Scientist: The target is a DUF3168 domain-containing protein from Bifidobacterium.

Target sequence: MLSIETTLVQFLNRQPELTGIPVSTDVPPQRPERFVTVERVGGDETPFTDHPMLAIQCWGTSRMQASFLAQRVKTLLERATRIPAVARVRIESTLNDPLDEHTPRYQITAELTVHKHM

Starting minibinder: SNFENVTMNDVYKAQDEFEAVMKEVEAAAEEEGELEEVAEENERLFEELEEGMRTMSPSELLKLLLKFIKMKRQ

A model of the two together, with the target as the first chain:
């Protein structure tokens, strides 16, 4: 049984718009020029559904690269309802959130509604 | 035409070129004391491209990026 993070990572890695742009749950040890990470940062859970709050971070070598990647990724997240267990995707925010002054990235915060035990 | 088989990789290359051109223009503007005006214009173009990345096709994005590159190199 895969986590929602892993499920979403696999889905995004199949999208042709992200060819050559790796998606993962951890920051790669050698950072690509552009890449995407997915982590769970919260969410409510009931016996039948999960409501994960995900931080989807879009990394680049500049603010422009990171921002443009984030805009494209938001369009792809809207497709994530094609995943059978995913009933809903709601984009809560997108913000410029560099790790430090030399590490550009944007963060998308998204809430999904996921059926448990599908 | 030039835009028939445009991919996102083509767009990313043009994006990198546009960013390089903006940096060159900003550096020149700083030496001439015009950085604030040029930076405001570049921010407006950035915002237009940001919107386009969400809403436009690869061919539309490439056309817009090439237009902006040409405009900055005048």
């Amino acid at each position: 049984m895969l986590s929602i993070e892993t499920t979403l990572v696999q889905f995004l890695n199949r999208q042709p718009e992200l060819t050559g742009i790796p998606v993962s749950t951890d920051v790669p040890p050698q950072r690509p020029e552009r890449f995407v990470t997915v982590e769970r940062v919260g969410g409510d859970e009931t016996p039948f559904t999960d409501h994960p709050m995900l931080a989807i971070q879009c990394w680049g070598t500049s603010r422009m690269q990171a921002s443009f990647l984030a805009q494209r990724v938001k369009t792809l997240l809207e497709r994530a309802t094609r995943i059978p267990a995913v009933a809903r995707v709601r984009i809560e925010s997108t913000l410029n959130d560099p790790l430090d002054e030399h590490t550009p990235r944007y963060q998308i915060t998204a809430e999904l509604t996921v059926h448990k035990h599908m | 035409s030039n835009f028939e088989n445009v991919t996102m990789n083509d767009v990313y290359k043009a994006q990198d070129e546009f960013e390089a051109v903006m940096k060159e223009v900003e550096a020149a503007a700083e030496e001439e004391g015009e950085l604030e005006e040029v930076a405001e214009e570049n921010e407006r173009l950035f915002e237009e491209l940001e919107e386009g990345m969400r809403t436009m096709s690869p061919s539309e994005l490439l056309k817009l990026l090439l237009k902006f590159i040409k405009m900055k190199r005048q």

Colleague: All structures here are computed, so every effect on binding is a prediction rather than a measurement.

Scientist: What does the first step, Q15M in the binder's first helix, do?

Colleague: Predicted binding is about the same, so the starting design remains the current lead. Gln15 rests against the target's Met64 and Phe68, and methionine keeps both while adding Gln65. Nearby, binder Tyr12 trades its contacts with the target's Ile21 and Glu17 backbone for Gln65 and Phe68. The gains and losses may simply cancel.

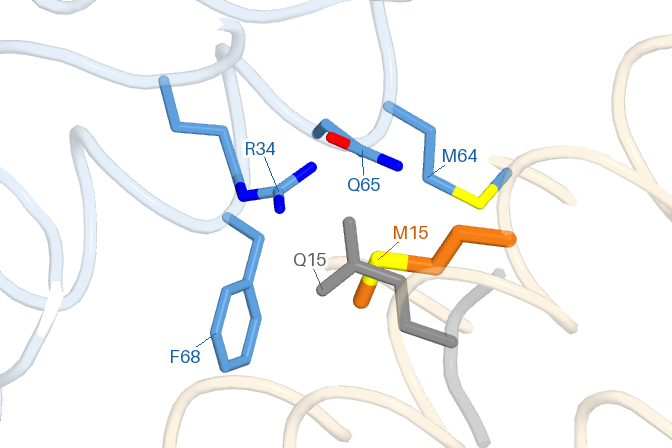
Q15M, with the old side chain in gray, the new one in orange, and target residues Arg34, Met64, Gln65 and Phe68 in blue. Dashes in these pictures mark polar contacts in a single prediction; some don't hold up in repeat predictions, and the text doesn't count them.

Scientist: What about M53R, in the second helix?

Colleague: That is predicted to bind far worse. Met53 lies against the target's Phe68 and Gln71, whereas the arginine variant has no reliable bound arrangement. A flexible, nonpolar side chain suits that aromatic ring, and partly burying a charge there is probably costly.

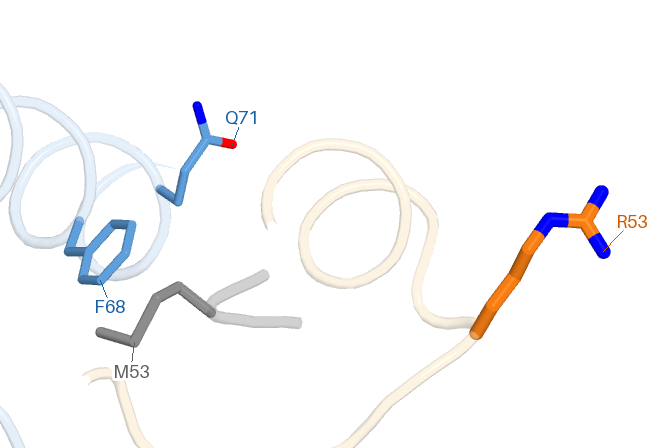
M53R overlaid on the earlier design's pose, beside target Phe68 and Gln71.

Scientist: And reversing a charge in the first helix with E19K?

Colleague: Predicted binding is much weaker. Glu19 hydrogen-bonds to the target's Ser62 and touches Met64, but with lysine the binder cannot be placed with confidence. Lysine cannot accept that hydrogen bond, and its positive charge may be unwelcome near the start of the target helix that carries Arg63.

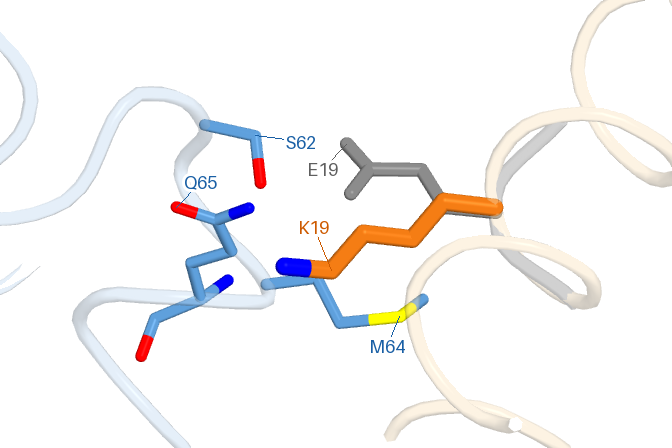
E19K overlaid on the earlier design's pose, with target Ser62, Met64 and Gln65.

Scientist: How does E47N, in the second helix, fare?

Colleague: It is predicted to bind far better and becomes the current lead. Glu47 has no stable partner, while the shorter, neutral asparagine hydrogen-bonds to the target's Arg63. The binder also shifts. Its Asp16 gains a salt bridge to target Arg72, and its Tyr12 settles against target Glu17 and Arg72, giving up the backbone hydrogen bond and Ile21. Binder Met8 leaves Arg72. The benefit may owe as much to this rearrangement as to the new hydrogen bond.

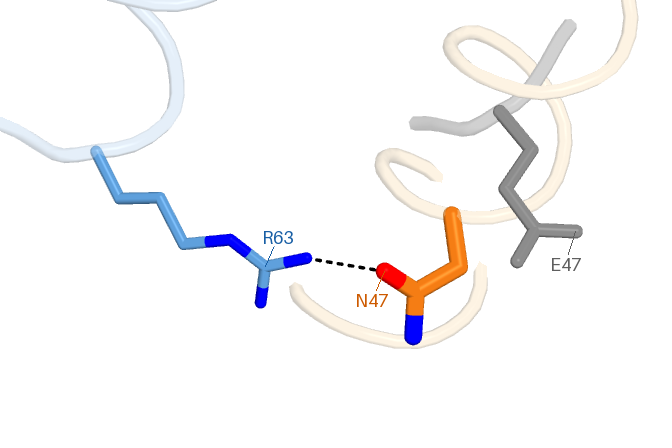
E47N beside target Arg63.

Scientist: Building on that, what happens with Q15H?

Colleague: Predicted binding becomes far weaker. In the shifted lead, Gln15 lies on the target's Phe68 and hydrogen-bonds to Gln71. Histidine yields no dependable model of the complex. Since methionine is tolerated here before the shift, the position may need a long, flexible chain more than any particular polar group, and a rigid ring may not fit.

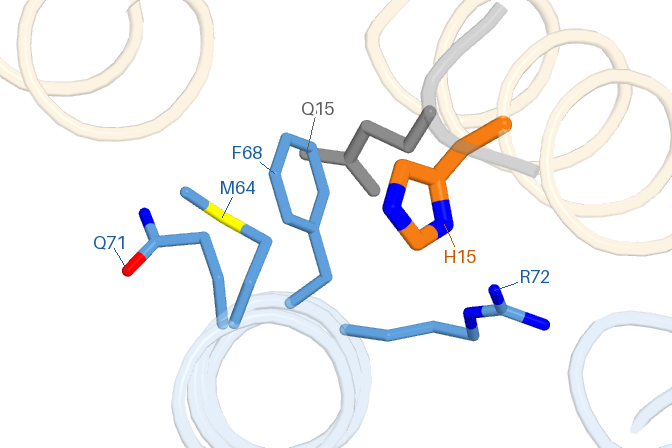
Q15H among target Met64, Phe68, Gln71 and Arg72.

Scientist: What comes of L66M, in the third helix?

Colleague: Predicted binding is essentially unchanged, and the lead keeps Leu66. Neither side chain makes lasting contact with the target, so exchanging one hydrophobic residue for another probably leaves the binding surface alone.

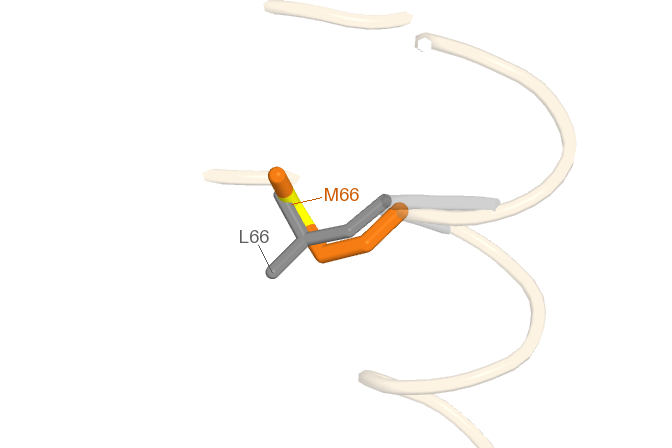
L66M, with no target residue near enough to be drawn.

Scientist: And E43Q, back in the second helix?

Colleague: This variant is predicted to bind much worse. Glu43 forms a salt bridge with the target's Arg63, while glutamine, similar in size but uncharged, holds on to nothing. The binder moves, regaining some starting contacts and losing those that its Tyr12 and Asp16 make with target Arg72. That suggests the charge helps maintain the shifted arrangement.

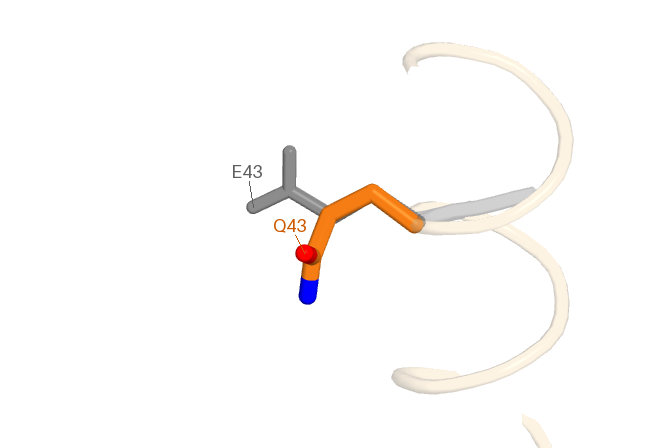
E43Q, with the old binder overlaid on the new pose and no target residue near enough to be drawn.

Scientist: What does E19T give?

Colleague: Stronger predicted binding, so it joins E47N in the current lead. By this step, Glu19 touches the target's Met64 and Gln65 and hydrogen-bonds to the latter. Threonine keeps both contacts without the hydrogen bond. A small, neutral residue may cost less to strip of water beside Met64 than a long, charged one, which would also fit the lysine result.

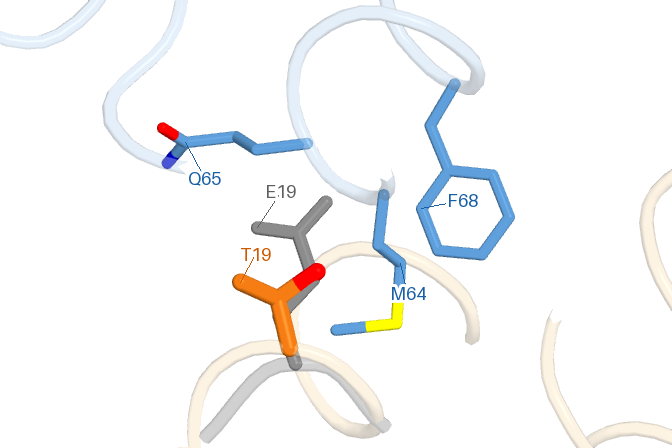
E19T with target Met64, Gln65 and Phe68.

Scientist: How about D16W, one helical turn earlier?

Colleague: It is predicted to bind far worse. Asp16 forms salt bridges with the target's Arg34 and Arg72, and the tryptophan variant finds no convincing placement. A compact carboxylate suits those positive side chains. Tryptophan removes the charge and probably crowds the site too.

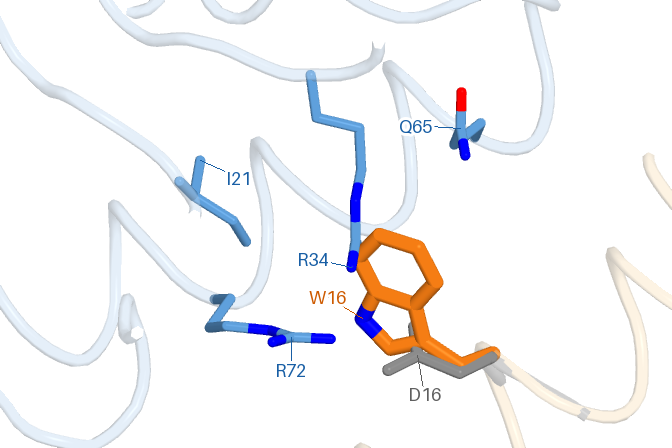
D16W overlaid on the earlier design's pose, with target Ile21, Arg34, Gln65 and Arg72.

Scientist: Staying on the first helix, what is the effect of Y12Q?

Colleague: Predicted binding is much weaker. Tyr12 leans on the target's Glu17 and Arg72, and so does glutamine, so the contact partners alone don't explain it. Possibly the broad aromatic ring covers those long side chains better than a narrow amide can.

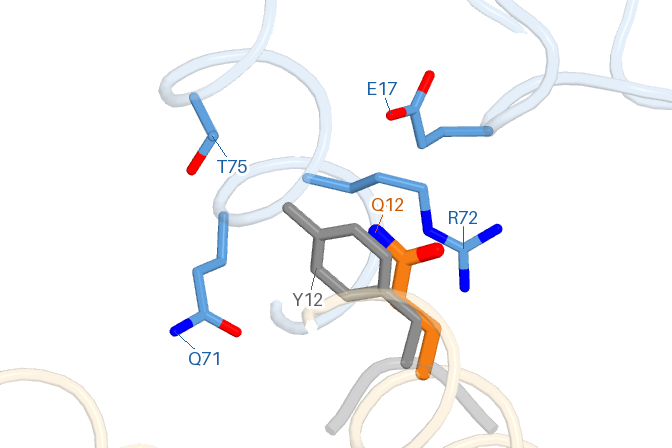
Y12Q with target Glu17, Gln71, Arg72 and Thr75.

Scientist: And Y12D at the same position?

Colleague: That too is predicted to bind far worse. Where tyrosine sits against target Glu17 and Arg72, aspartate leaves the binder's placement uncertain. It could attract the arginine, but it could also repel the glutamate. Both replacements remove the ring, which points to its size and flat surface as the important features.

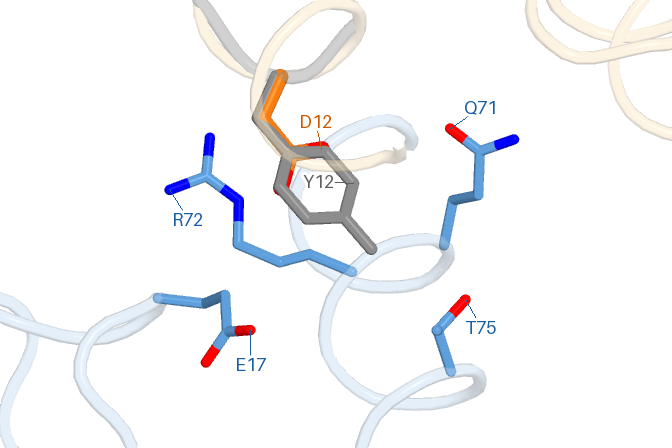
Y12D overlaid on the earlier design's pose, with target Glu17, Gln71, Arg72 and Thr75.

Scientist: What happens with E50K, in the second helix?

Colleague: Predicted binding is weaker. Glu50 pairs with the target's Arg63 and hydrogen-bonds to Ser67 and Tyr106, whereas lysine only grazes Ser67. Binder Phe46 also loses target Arg63, and binder Gln15 its hydrogen bond to target Gln71. An arginine flanked by hydroxyl groups suits a carboxylate, so reversing the charge likely unsettles this region.

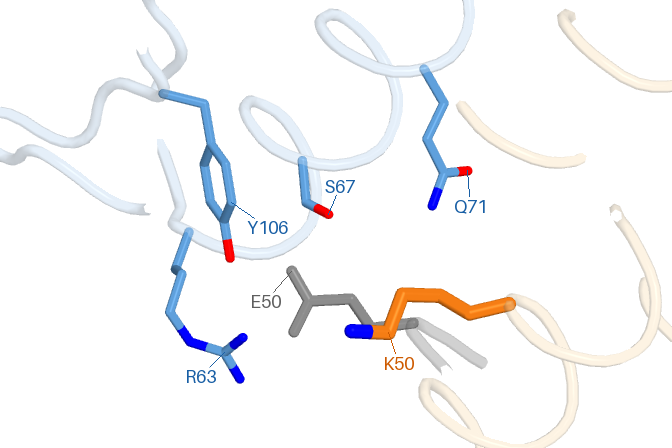
E50K with target Arg63, Ser67, Gln71 and Tyr106.

Scientist: How does the neighbouring change, L49G, turn out?

Colleague: The design is predicted to bind much worse. Leu49 only brushes the target's Phe68, but glycine loses even that, and binder Met53 comes off the same ring. Leucine may support the residues around Phe68, and glycine also tends to destabilize helices. Either effect could make a light contact matter more than it seems to.

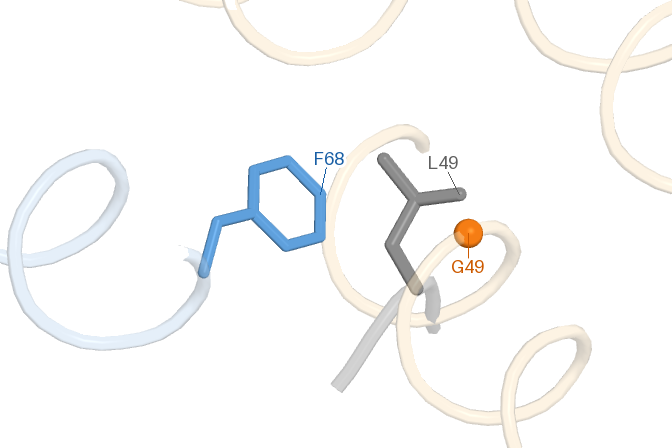
L49G beside target Phe68.

Scientist: What about V11F, in the first helix?

Colleague: Far weaker binding is predicted. Neither valine nor phenylalanine consistently touches the target. Binder Asn47 even recovers its hydrogen bond to target Arg63, which the current lead no longer holds steadily. The contacts don't account for the loss, though the larger ring might disturb the binder's own packing.

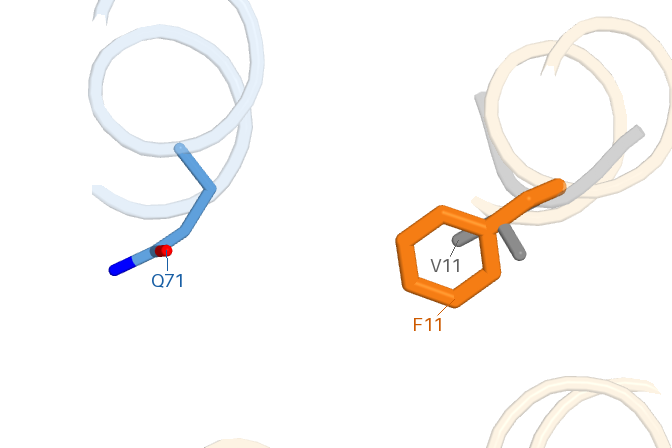
V11F near target Gln71.

Scientist: And F18M, further along that helix?

Colleague: It is predicted to bind better and is carried into the current lead. Phe18 contacts the target's Met64 and Phe68, while methionine keeps only Phe68, and binder Phe46 loses its contact with that ring. Those losses don't explain an improvement. Perhaps a slimmer, flexible side chain fits this hydrophobic cluster with less strain.

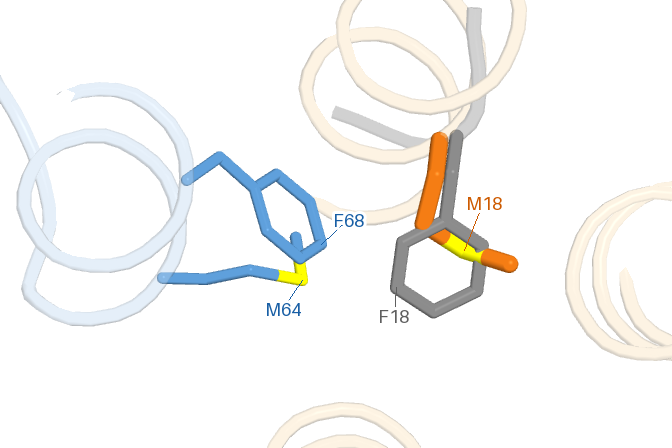
F18M with target Met64 and Phe68.

Scientist: What does L61S do in the third helix?

Colleague: Predicted binding is weaker, so Leu61 stays. It makes only glancing contact with the target's Gln71, and serine has no stable contact. Binder Met53 also loses both target Phe68 and Gln71, although binder Phe46 returns to Phe68. Like Leu49, this leucine may help hold Met53 in place.

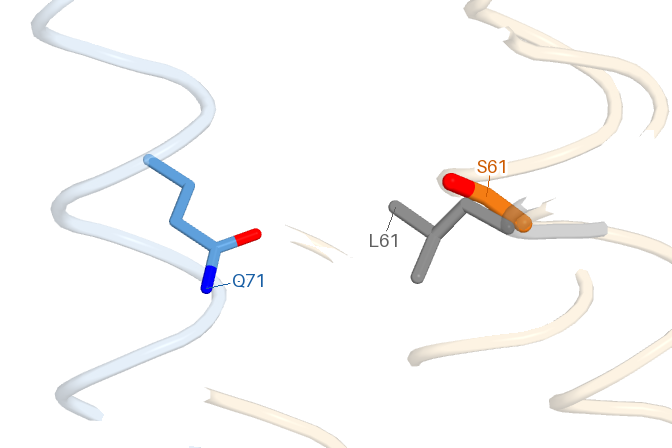
L61S near target Gln71.

Scientist: Which design comes out best overall?

Colleague: The one carrying E19T+F18M+E47N. It is predicted to bind far better than the start, and its interface is modelled with confidence.

Final sequence: SNFENVTMNDVYKAQDEMTAVMKEVEAAAEEEGELEEVAEENERLFNELEEGMRTMSPSELLKLLLKFIKMKRQ

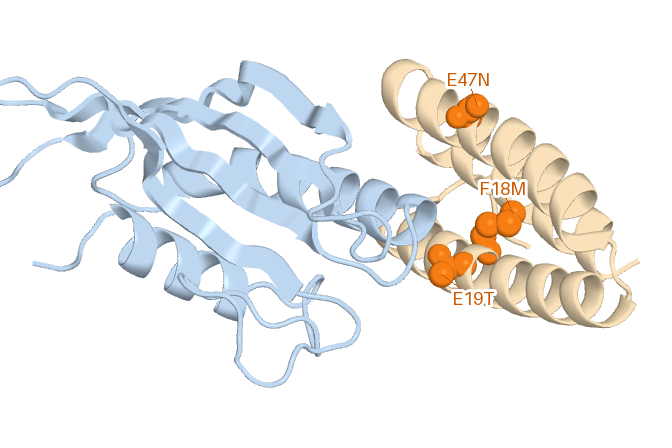
The whole final complex, with the target in pale blue, the binder in pale orange, and the side chains changed by F18M, E19T and E47N as orange spheres.

Scientist: So what does this target want from a binder?

Colleague: The predictions favor nonpolar cover for the target's Met64 and Phe68, flanked by acids that meet its arginines. Binder Met18 and Met53 cover Phe68, while binder Met22 and Phe46 cover Met64. On one side, binder Asp16 pairs with target Arg34 and Arg72. On the other, binder Glu50 engages target Arg63, Ser67 and Tyr106.

Along the binder's first helix, they favor tyrosine's ring at 12, a flexible chain such as glutamine at 15, methionine over phenylalanine at 18, and a small, neutral threonine at 19. In the second helix they favor Glu43 and Asn47, which seem to influence how the binder sits, although neither is a steady contact in the final model.

They argue against positive charges at binder positions 19, 50 and 53, removing the acid at 16 or 43, and introducing rings at 11 or 15. They also discourage shrinking Leu49 or Leu61, which hardly reach the target but appear to support a methionine that does.